Mutating an antibody Fv against a Clostridium LysR-type domain

The starting design is an antibody Fv that lies across a mostly helical face of an HTH lysR-type domain-containing protein from Clostridium, with the heavy chain supplying most of the interface.

Target: MTLQQLKYVIEVAERGSMSVAAKSLFIAQPSLSNAIKELEKEIKINIFIRSNKGIRISSEGREFLGYAKQVIKQVLKIWYKPRI

Starting design: VH: QVQLQESGPGLVAPSQSLSITCTVSGFSDDLLSDNWVRQPPGKGLEWLGMIDSDGNTAYNSALKSRLSISKDNSKSQVFLKMNSLHTDDTARYYCARSFSSRLAYWGQGTTVTVSS VL: DIVLTQSPASLSASVGETVTITCRASGNIATTLAWYQQKQGKSPQLLVYYVSDLADGVPSRFSGSGSGTQYSLKINSLQPDDFGSYYCQHGYMNPWTFGGGTKLEIK

Computed backbone of the complex, before any changes:
Amino acid sequence: MTLQQLKYVIEVAERGSMSVAAKSLFIAQPSLSNAIKELEKEIKINIFIRSNKGIRISSEGREFLGYAKQVIKQVLKIWYKPRI
Amino acid sequence: QVQLQESGPGLVAPSQSLSITCTVSGFSDDLLSDNWVRQPPGKGLEWLGMIDSDGNTAYNSALKSRLSISKDNSKSQVFLKMNSLHTDDTARYYCARSFSSRLAYWGQGTTVTVSS
Amino acid sequence: DIVLTQSPASLSASVGETVTITCRASGNIATTLAWYQQKQGKSPQLLVYYVSDLADGVPSRFSGSGSGTQYSLKINSLQPDDFGSYYCQHGYMNPWTFGGGTKLEIK
């Protein structure tokens, strides 16, 4: 599990679309999708429910997303001065 | 703690090239992307481009033919090169680090004047 | 390119007042809107991202809102430290662009 995978989960969740998230990250959509699939395989949770009309977050995915956001927030606080 | 500082030439002649270095002090991370933003005197902000932790670049399409962004991870440095300078390229140049699309951490900027 | 049109270009207000700055996008920006504060002679600082999320250390009297192509930054109970310029920015597609800015002067 990598910080980059957590970043990607957060981006897809915030955009609600794999293609929009990939554009905002300046990466290819297959790269984004594969990184998320590898994470989902590792943690044995389907974070996103994919369909022809887009994606939704599963109930397990919503819980994971909450922890993912906290991990990123704390890591950035360790690395960087808050706002000053 | 991580700090960003730009270093550039100050004064450059038209038609020449601009080179600016952003030095990242403290911890170097693979999570954030490096961006260049400029601000002409008395005017607004213009995004120039970025380089991510894997070395992928994106450039402002209006300036792409003149811009190059690279980095040297061993020295914790990010580089901006701009060719064929015009007086309109006079600005304060910032490096900034982004998480996703938001520019969360900024250097103090360095002023570049393009004049004969 | 997506153009962000800020309004007003400048405004003056007294300490304790509530002010609102608007940002209109010329196209879809998919919730990538952020707001920055720039004090005279200083670097920009992130205030708001994802339309409405406050950056760490930003007081709760700041709030962002909007959807579609219309967005706003609201500052409740204006403080002397709030003067400066404010910029909106989208991060949807290349190029990322900024609004033209709003200069806020405290009476």

All the structures and binding outcomes described here come from computation, and none has been measured in a laboratory. Numbering runs sequentially along each chain, not by an antibody scheme. Binder residues are marked heavy or light, and unmarked residues belong to the target.

At one end of the site, heavy F27, heavy L31, heavy L32 and heavy Y105 gather around a hydrophobic patch that includes L76, W79 and Y80. In CDR-H3, heavy F99 rests against K7 and I72, while heavy S100 and heavy S101 hydrogen-bond to E11 and R15, respectively. The light chain meets E14, R15 and V20 and forms a salt bridge with K73, and CDR-H2 covers F26 in a target loop.

The first design combines light A30K, T32Y, Y50F and D56A, and it is a far poorer predicted binder than its parent, the starting design. In the parent, light A30 and light T32 lie by R15, light Y50 leans on E14, and light D56 pairs with K73. The mutant cannot be placed reliably on the target, so its contacts are unknown. A lysine near R15 and the removal of the salt-bridging acid are both plausible costs.

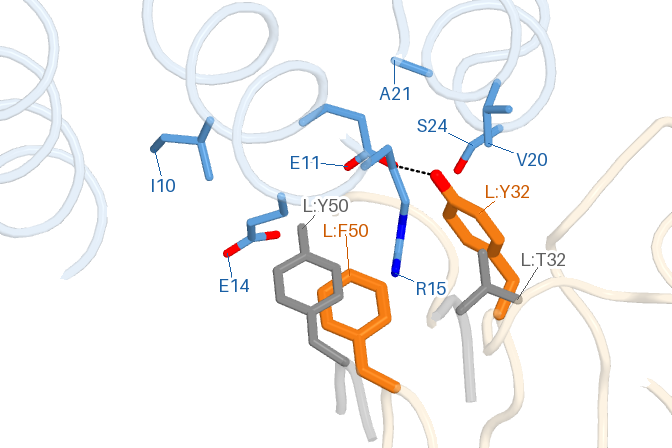
Light T32Y and Y50F near target E14, R15 and V20, with old side chains in gray, new ones in orange and target residues in blue. Only one of the repeated predictions is pictured each time, with dashes for its possible hydrogen bonds; the text counts only contacts that most of the models share.

Heavy A58M, F99H and S100R together with light D56Q are predicted to weaken binding greatly. Again there is no trustworthy model of the complex. The mutations replace the residues that meet F26, K7 and I72, E11, and K73. Histidine offers less hydrophobic surface than phenylalanine, and arginine may crowd the space a serine fills, but no single mutation can be blamed.

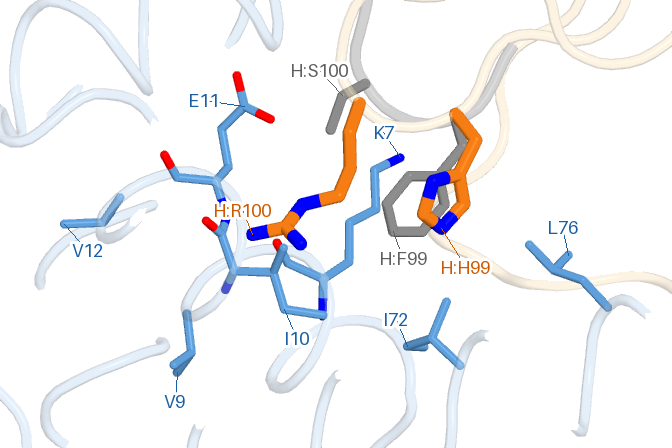
Heavy S100R and F99H, with the variant laid onto the earlier design's pose, beside target K7, I10, E11 and I72.

With light Y50L alone, predicted binding is improved, and this design becomes the parent. The tyrosine in CDR-L2 lies against E14; the leucine keeps that contact and also reaches K69, presumably using the aliphatic stems of these charged side chains. Elsewhere, heavy F99 picks up I10 and heavy S100 bonds to E14, while heavy S101 lets go of R15. The gain may owe as much to this resettling as to the leucine itself.

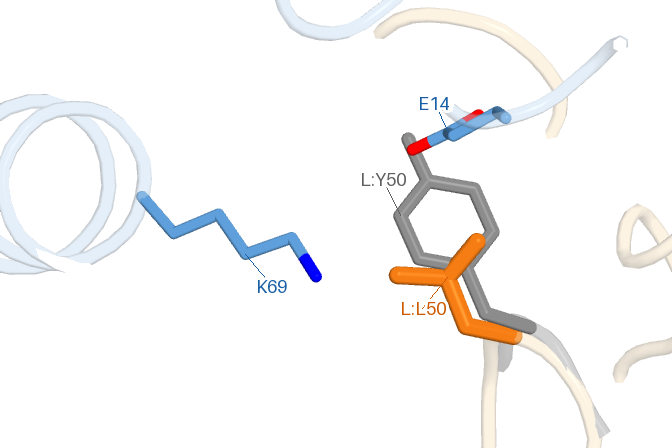
Light Y50L with target E14 and K69, the old binder laid onto the new pose.

Light T32Q, Y92M and M93Y give a better predicted binder, and all three are carried forward. Light T32 only grazes E14 and R15 in the parent, whereas the longer glutamine hydrogen-bonds to R15 and to the backbone of E14. In CDR-L3, light M92 keeps the tyrosine's contact with V20 but gives up R15, and light Y93 has no persistent partner. The glutamine's bonds may offset what is lost nearby, including a bond from light T31 to the E14 backbone, though the credit belongs to the set.

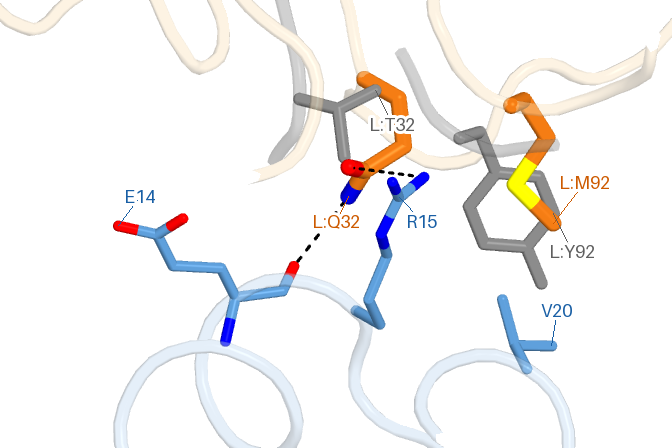
Light Y92M and T32Q with target E14, R15 and V20.

Next come heavy A104I and light A30G, Q32T and M92Y, which are predicted to boost binding and make the new parent. The latter two restore starting residues. Light Y92 again lies against R15 and V20 and bonds to R15 through its backbone, while light T32 trades the glutamine's bonds for simple contact with E14. Heavy S100 regains a bond to R15. Heavy I104 only brushes L76, and light G30 skims E14 and R15. The glutamine is evidently dispensable in this combination, perhaps because an aromatic ring suits the flat end of an arginine.

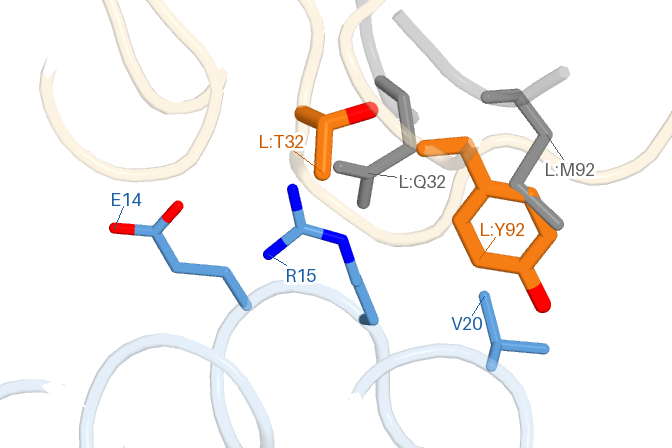
Light M92Y and Q32T with target E14, R15 and V20.

A design with heavy S33D and D52N plus light G30A and T31N is inferior by the score. Heavy D33 forms a salt bridge with K7 where the serine has no regular partner, and heavy N52 settles against F26. Light A30 stays as peripheral as the glycine. However, light N31 loses the threonine's hydrogen bonds to the E14 backbone, and the backbone of heavy S100 releases R15. Those losses may outweigh the new salt bridge, which can be worth little on a wet surface.

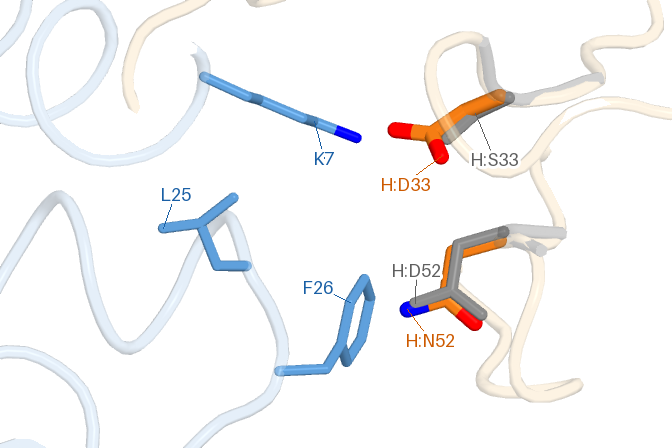
Heavy D52N and S33D with target K7, L25 and F26.

Heavy F99W, S100Q and Y105V, all in CDR-H3, are predicted to diminish binding sharply. The tryptophan keeps K7 and I72 but exchanges I10 for L76, and the valine still meets Y80, although it has less surface to offer than tyrosine. The glutamine bonds to E11 and the K7 backbone in place of the serine's partners, E14 and R15, and heavy S101 also loses E14. Larger side chains at the loop tip may disrupt that polar network, but the three effects cannot be separated.

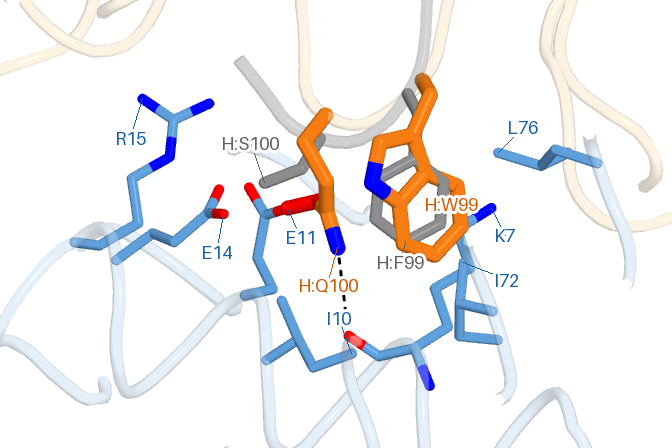
Heavy S100Q and F99W among target K7, I10, E11, E14, R15, I72 and L76.

When heavy F27L, S28N and R97L are combined with light G91S, predicted binding is greatly reduced. Heavy L27 still touches W79, though without an aromatic ring, and heavy N28 drops the serine's contact there. Heavy L97 cannot make the arginine's hydrogen bond to Y80. Light S91 retains the glycine's backbone bond to R15, yet heavy S100 shifts hydrogen bonding from E14 and R15 toward E11. Both the aromatic patch and the polar site are disturbed, and either could account for the loss.

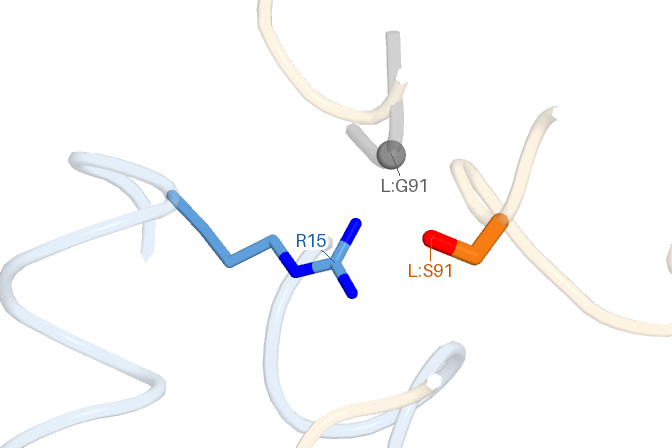
Light G91S beside target R15.

The single mutation heavy S100E makes a much poorer predicted binder. The serine tucks against E11 and hydrogen-bonds to E14 and R15. The glutamate presses against I10, E11 and E14, loses those bonds, and puts its negative charge close to both target carboxylates. Heavy S101 and light T31 also give up bonding to E14. Charge repulsion and the broken network are the likely causes.

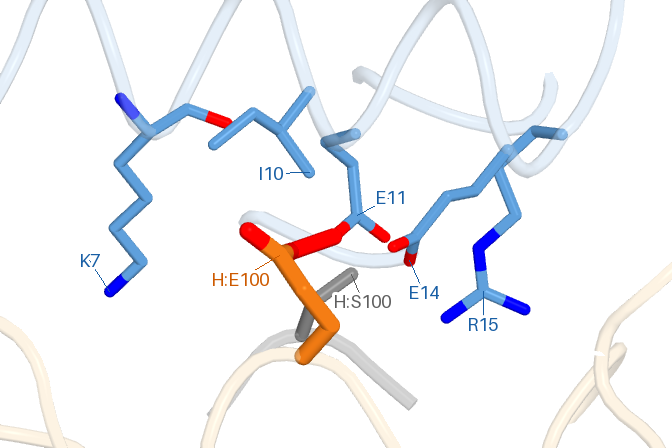
Heavy S100E with target K7, I10, E11, E14 and R15.

Heavy S28V, N56L and S100A leave the design far inferior by the score. The valine comes away from W79, and the leucine sits on F26 much as the asparagine does. The alanine still fits against E11 but makes no hydrogen bonds to E14 or R15. Since it adds neither bulk nor charge, this suggests that the serine hydroxyl itself matters, with the caveat that two other mutations come along.

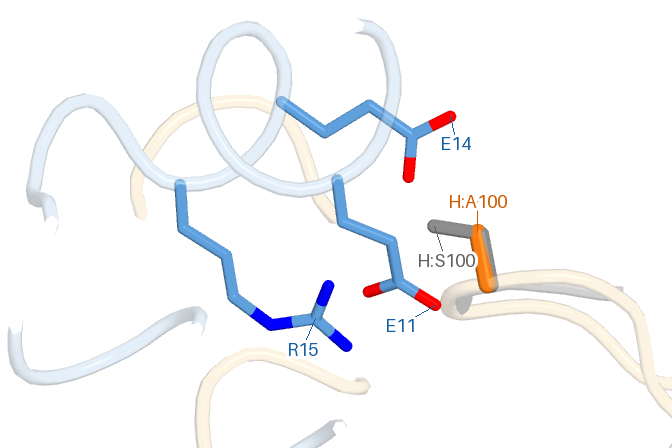
Heavy S100A with target E11, E14 and R15.

Light T31N on its own leaves predicted binding essentially unchanged, and the parent stays. The threonine holds the E14 backbone through both its side chain and its main chain; the asparagine keeps just the main-chain bond, which appears to suffice. By itself, then, this mutation does not explain the loss in the earlier design that contains it.

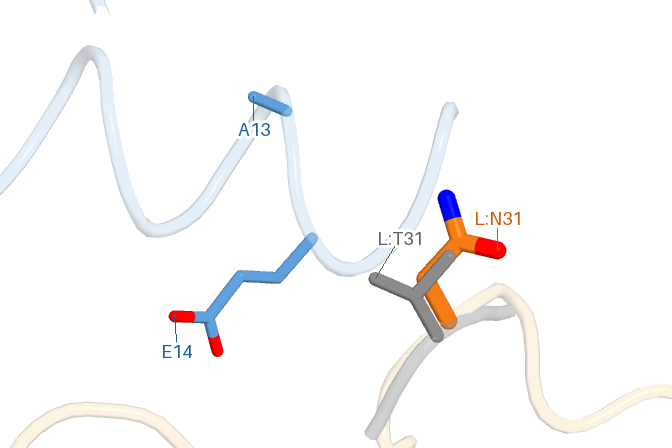
Light T31N beside target A13 and E14.

Heavy R97L, taken alone, makes no appreciable difference to predicted binding and is not kept. The arginine's hydrogen bond to Y80 disappears, and the leucine finds no lasting contact. That bond seems to contribute little, so the large drop in the earlier combination probably arises from the other mutations or from their interplay with this one.

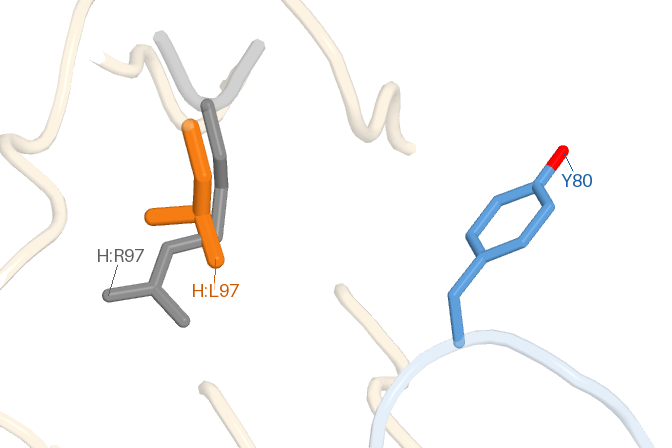
Heavy R97L beside target Y80.

Light G91N is predicted to weaken binding. Its backbone bond to R15 survives, but heavy S100 loses its own backbone bond to R15 and its packing against E11. A side chain here may nudge CDR-H3 out of position, which would also fit the rearranged heavy S100 contacts in the design carrying light G91S.

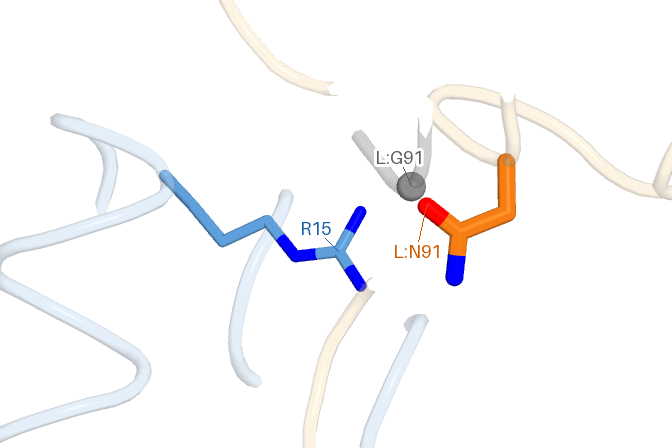
Light G91N beside target R15.

With heavy L31V and A58R and light G30H and N94W, predicted binding is reduced. Heavy R58 and light W94 both turn glancing contacts with F26 into packing, while light H30 makes no consistent contact. The shorter heavy V31 keeps L3, I72 and the backbone bond to K7, but no longer packs against K7 or W79. Extra coverage of F26 may be too little to repay the leucine's lost reach.

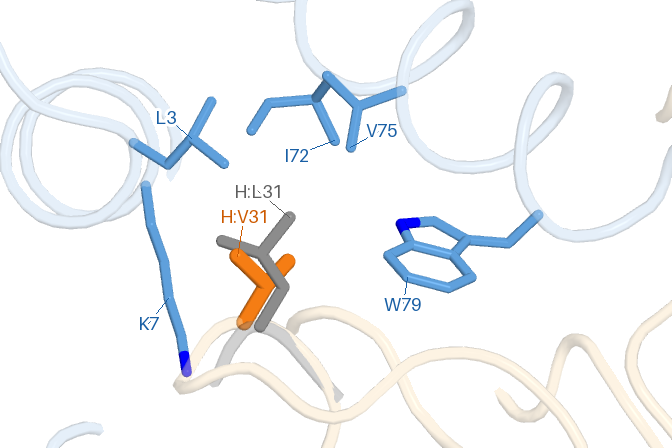
Heavy L31V among target L3, K7, I72, V75 and W79.

Heavy R102Y and I104A with light L50Y are predicted to strengthen binding, and the design replaces its parent. Heavy Y102 gives up the arginine's salt bridge with E14 and only grazes L76, and heavy A104 has no stable contact. The restored light Y50 spans I10, E14 and K69, where the parent's leucine meets only E14, and light T32 adds R15. Since leucine is favored at light position 50 in the starting background, the preference may depend on its neighbors, or the heavy-chain mutations may supply the gain in a way the contacts do not reveal.

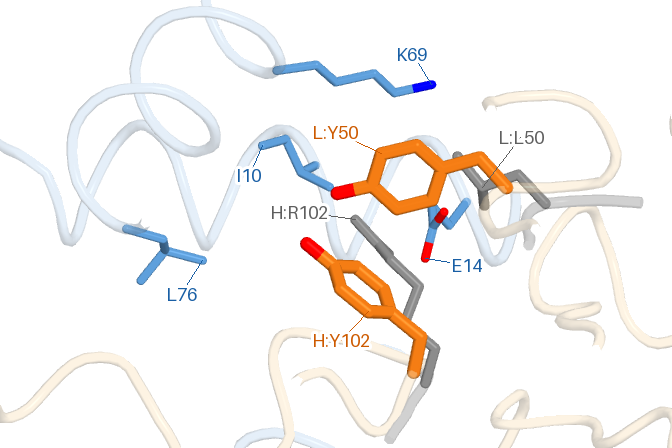
Light L50Y and heavy R102Y with target I10, E14, K69 and L76.

That design is the best of the run and a far better predicted binder than the start. After the reversions, it differs only by heavy R102Y and light A30G and M93Y. Of these, only light Y93 packs appreciably on the target, against V20, so much of the benefit may lie in how the existing loops are seated. The complex is modelled with confidence.

Final design: VH: QVQLQESGPGLVAPSQSLSITCTVSGFSDDLLSDNWVRQPPGKGLEWLGMIDSDGNTAYNSALKSRLSISKDNSKSQVFLKMNSLHTDDTARYYCARSFSSYLAYWGQGTTVTVSS VL: DIVLTQSPASLSASVGETVTITCRASGNIGTTLAWYQQKQGKSPQLLVYYVSDLADGVPSRFSGSGSGTQYSLKINSLQPDDFGSYYCQHGYYNPWTFGGGTKLEIK

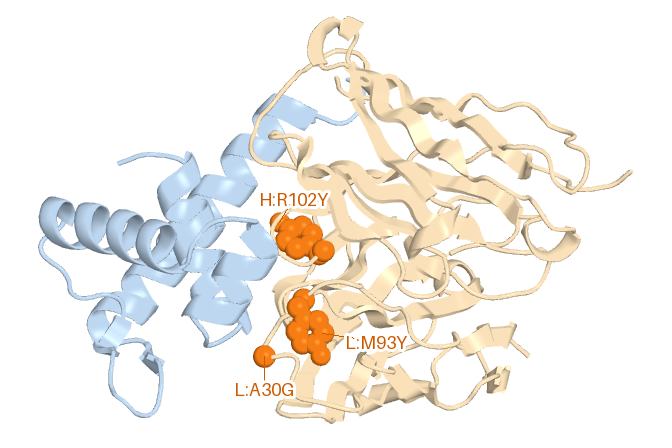
The whole final complex, with the target in pale blue, the binder in pale orange and side chains that differ from the start as orange spheres.

For this target, the predictions favor small, neutral hydrogen-bonding groups at E11, E14 and R15. Heavy S100 is the clearest case, since every design that replaces it fares far worse, though only glutamate is tested alone. Heavy S101 and the backbones of light T31, light G91 and light Y92 complete the network, and the tyrosines at light 50 and 92 cover its flanks in the best design. Across L3, K7, I10, I72, L76, W79 and Y80, the favored designs keep aromatic rings at heavy 27, 99 and 105 and leucines at heavy 31 and 32, although none of these is probed singly. The side-chain bonds of heavy R97 and light T31 each appear expendable. The predictions argue against an acid at heavy 100, against losing its hydroxyl, and against adding a side chain at light 91, and they do not reward extra contacts with F26 or a salt bridge to K7 when the central contacts are disturbed along the way.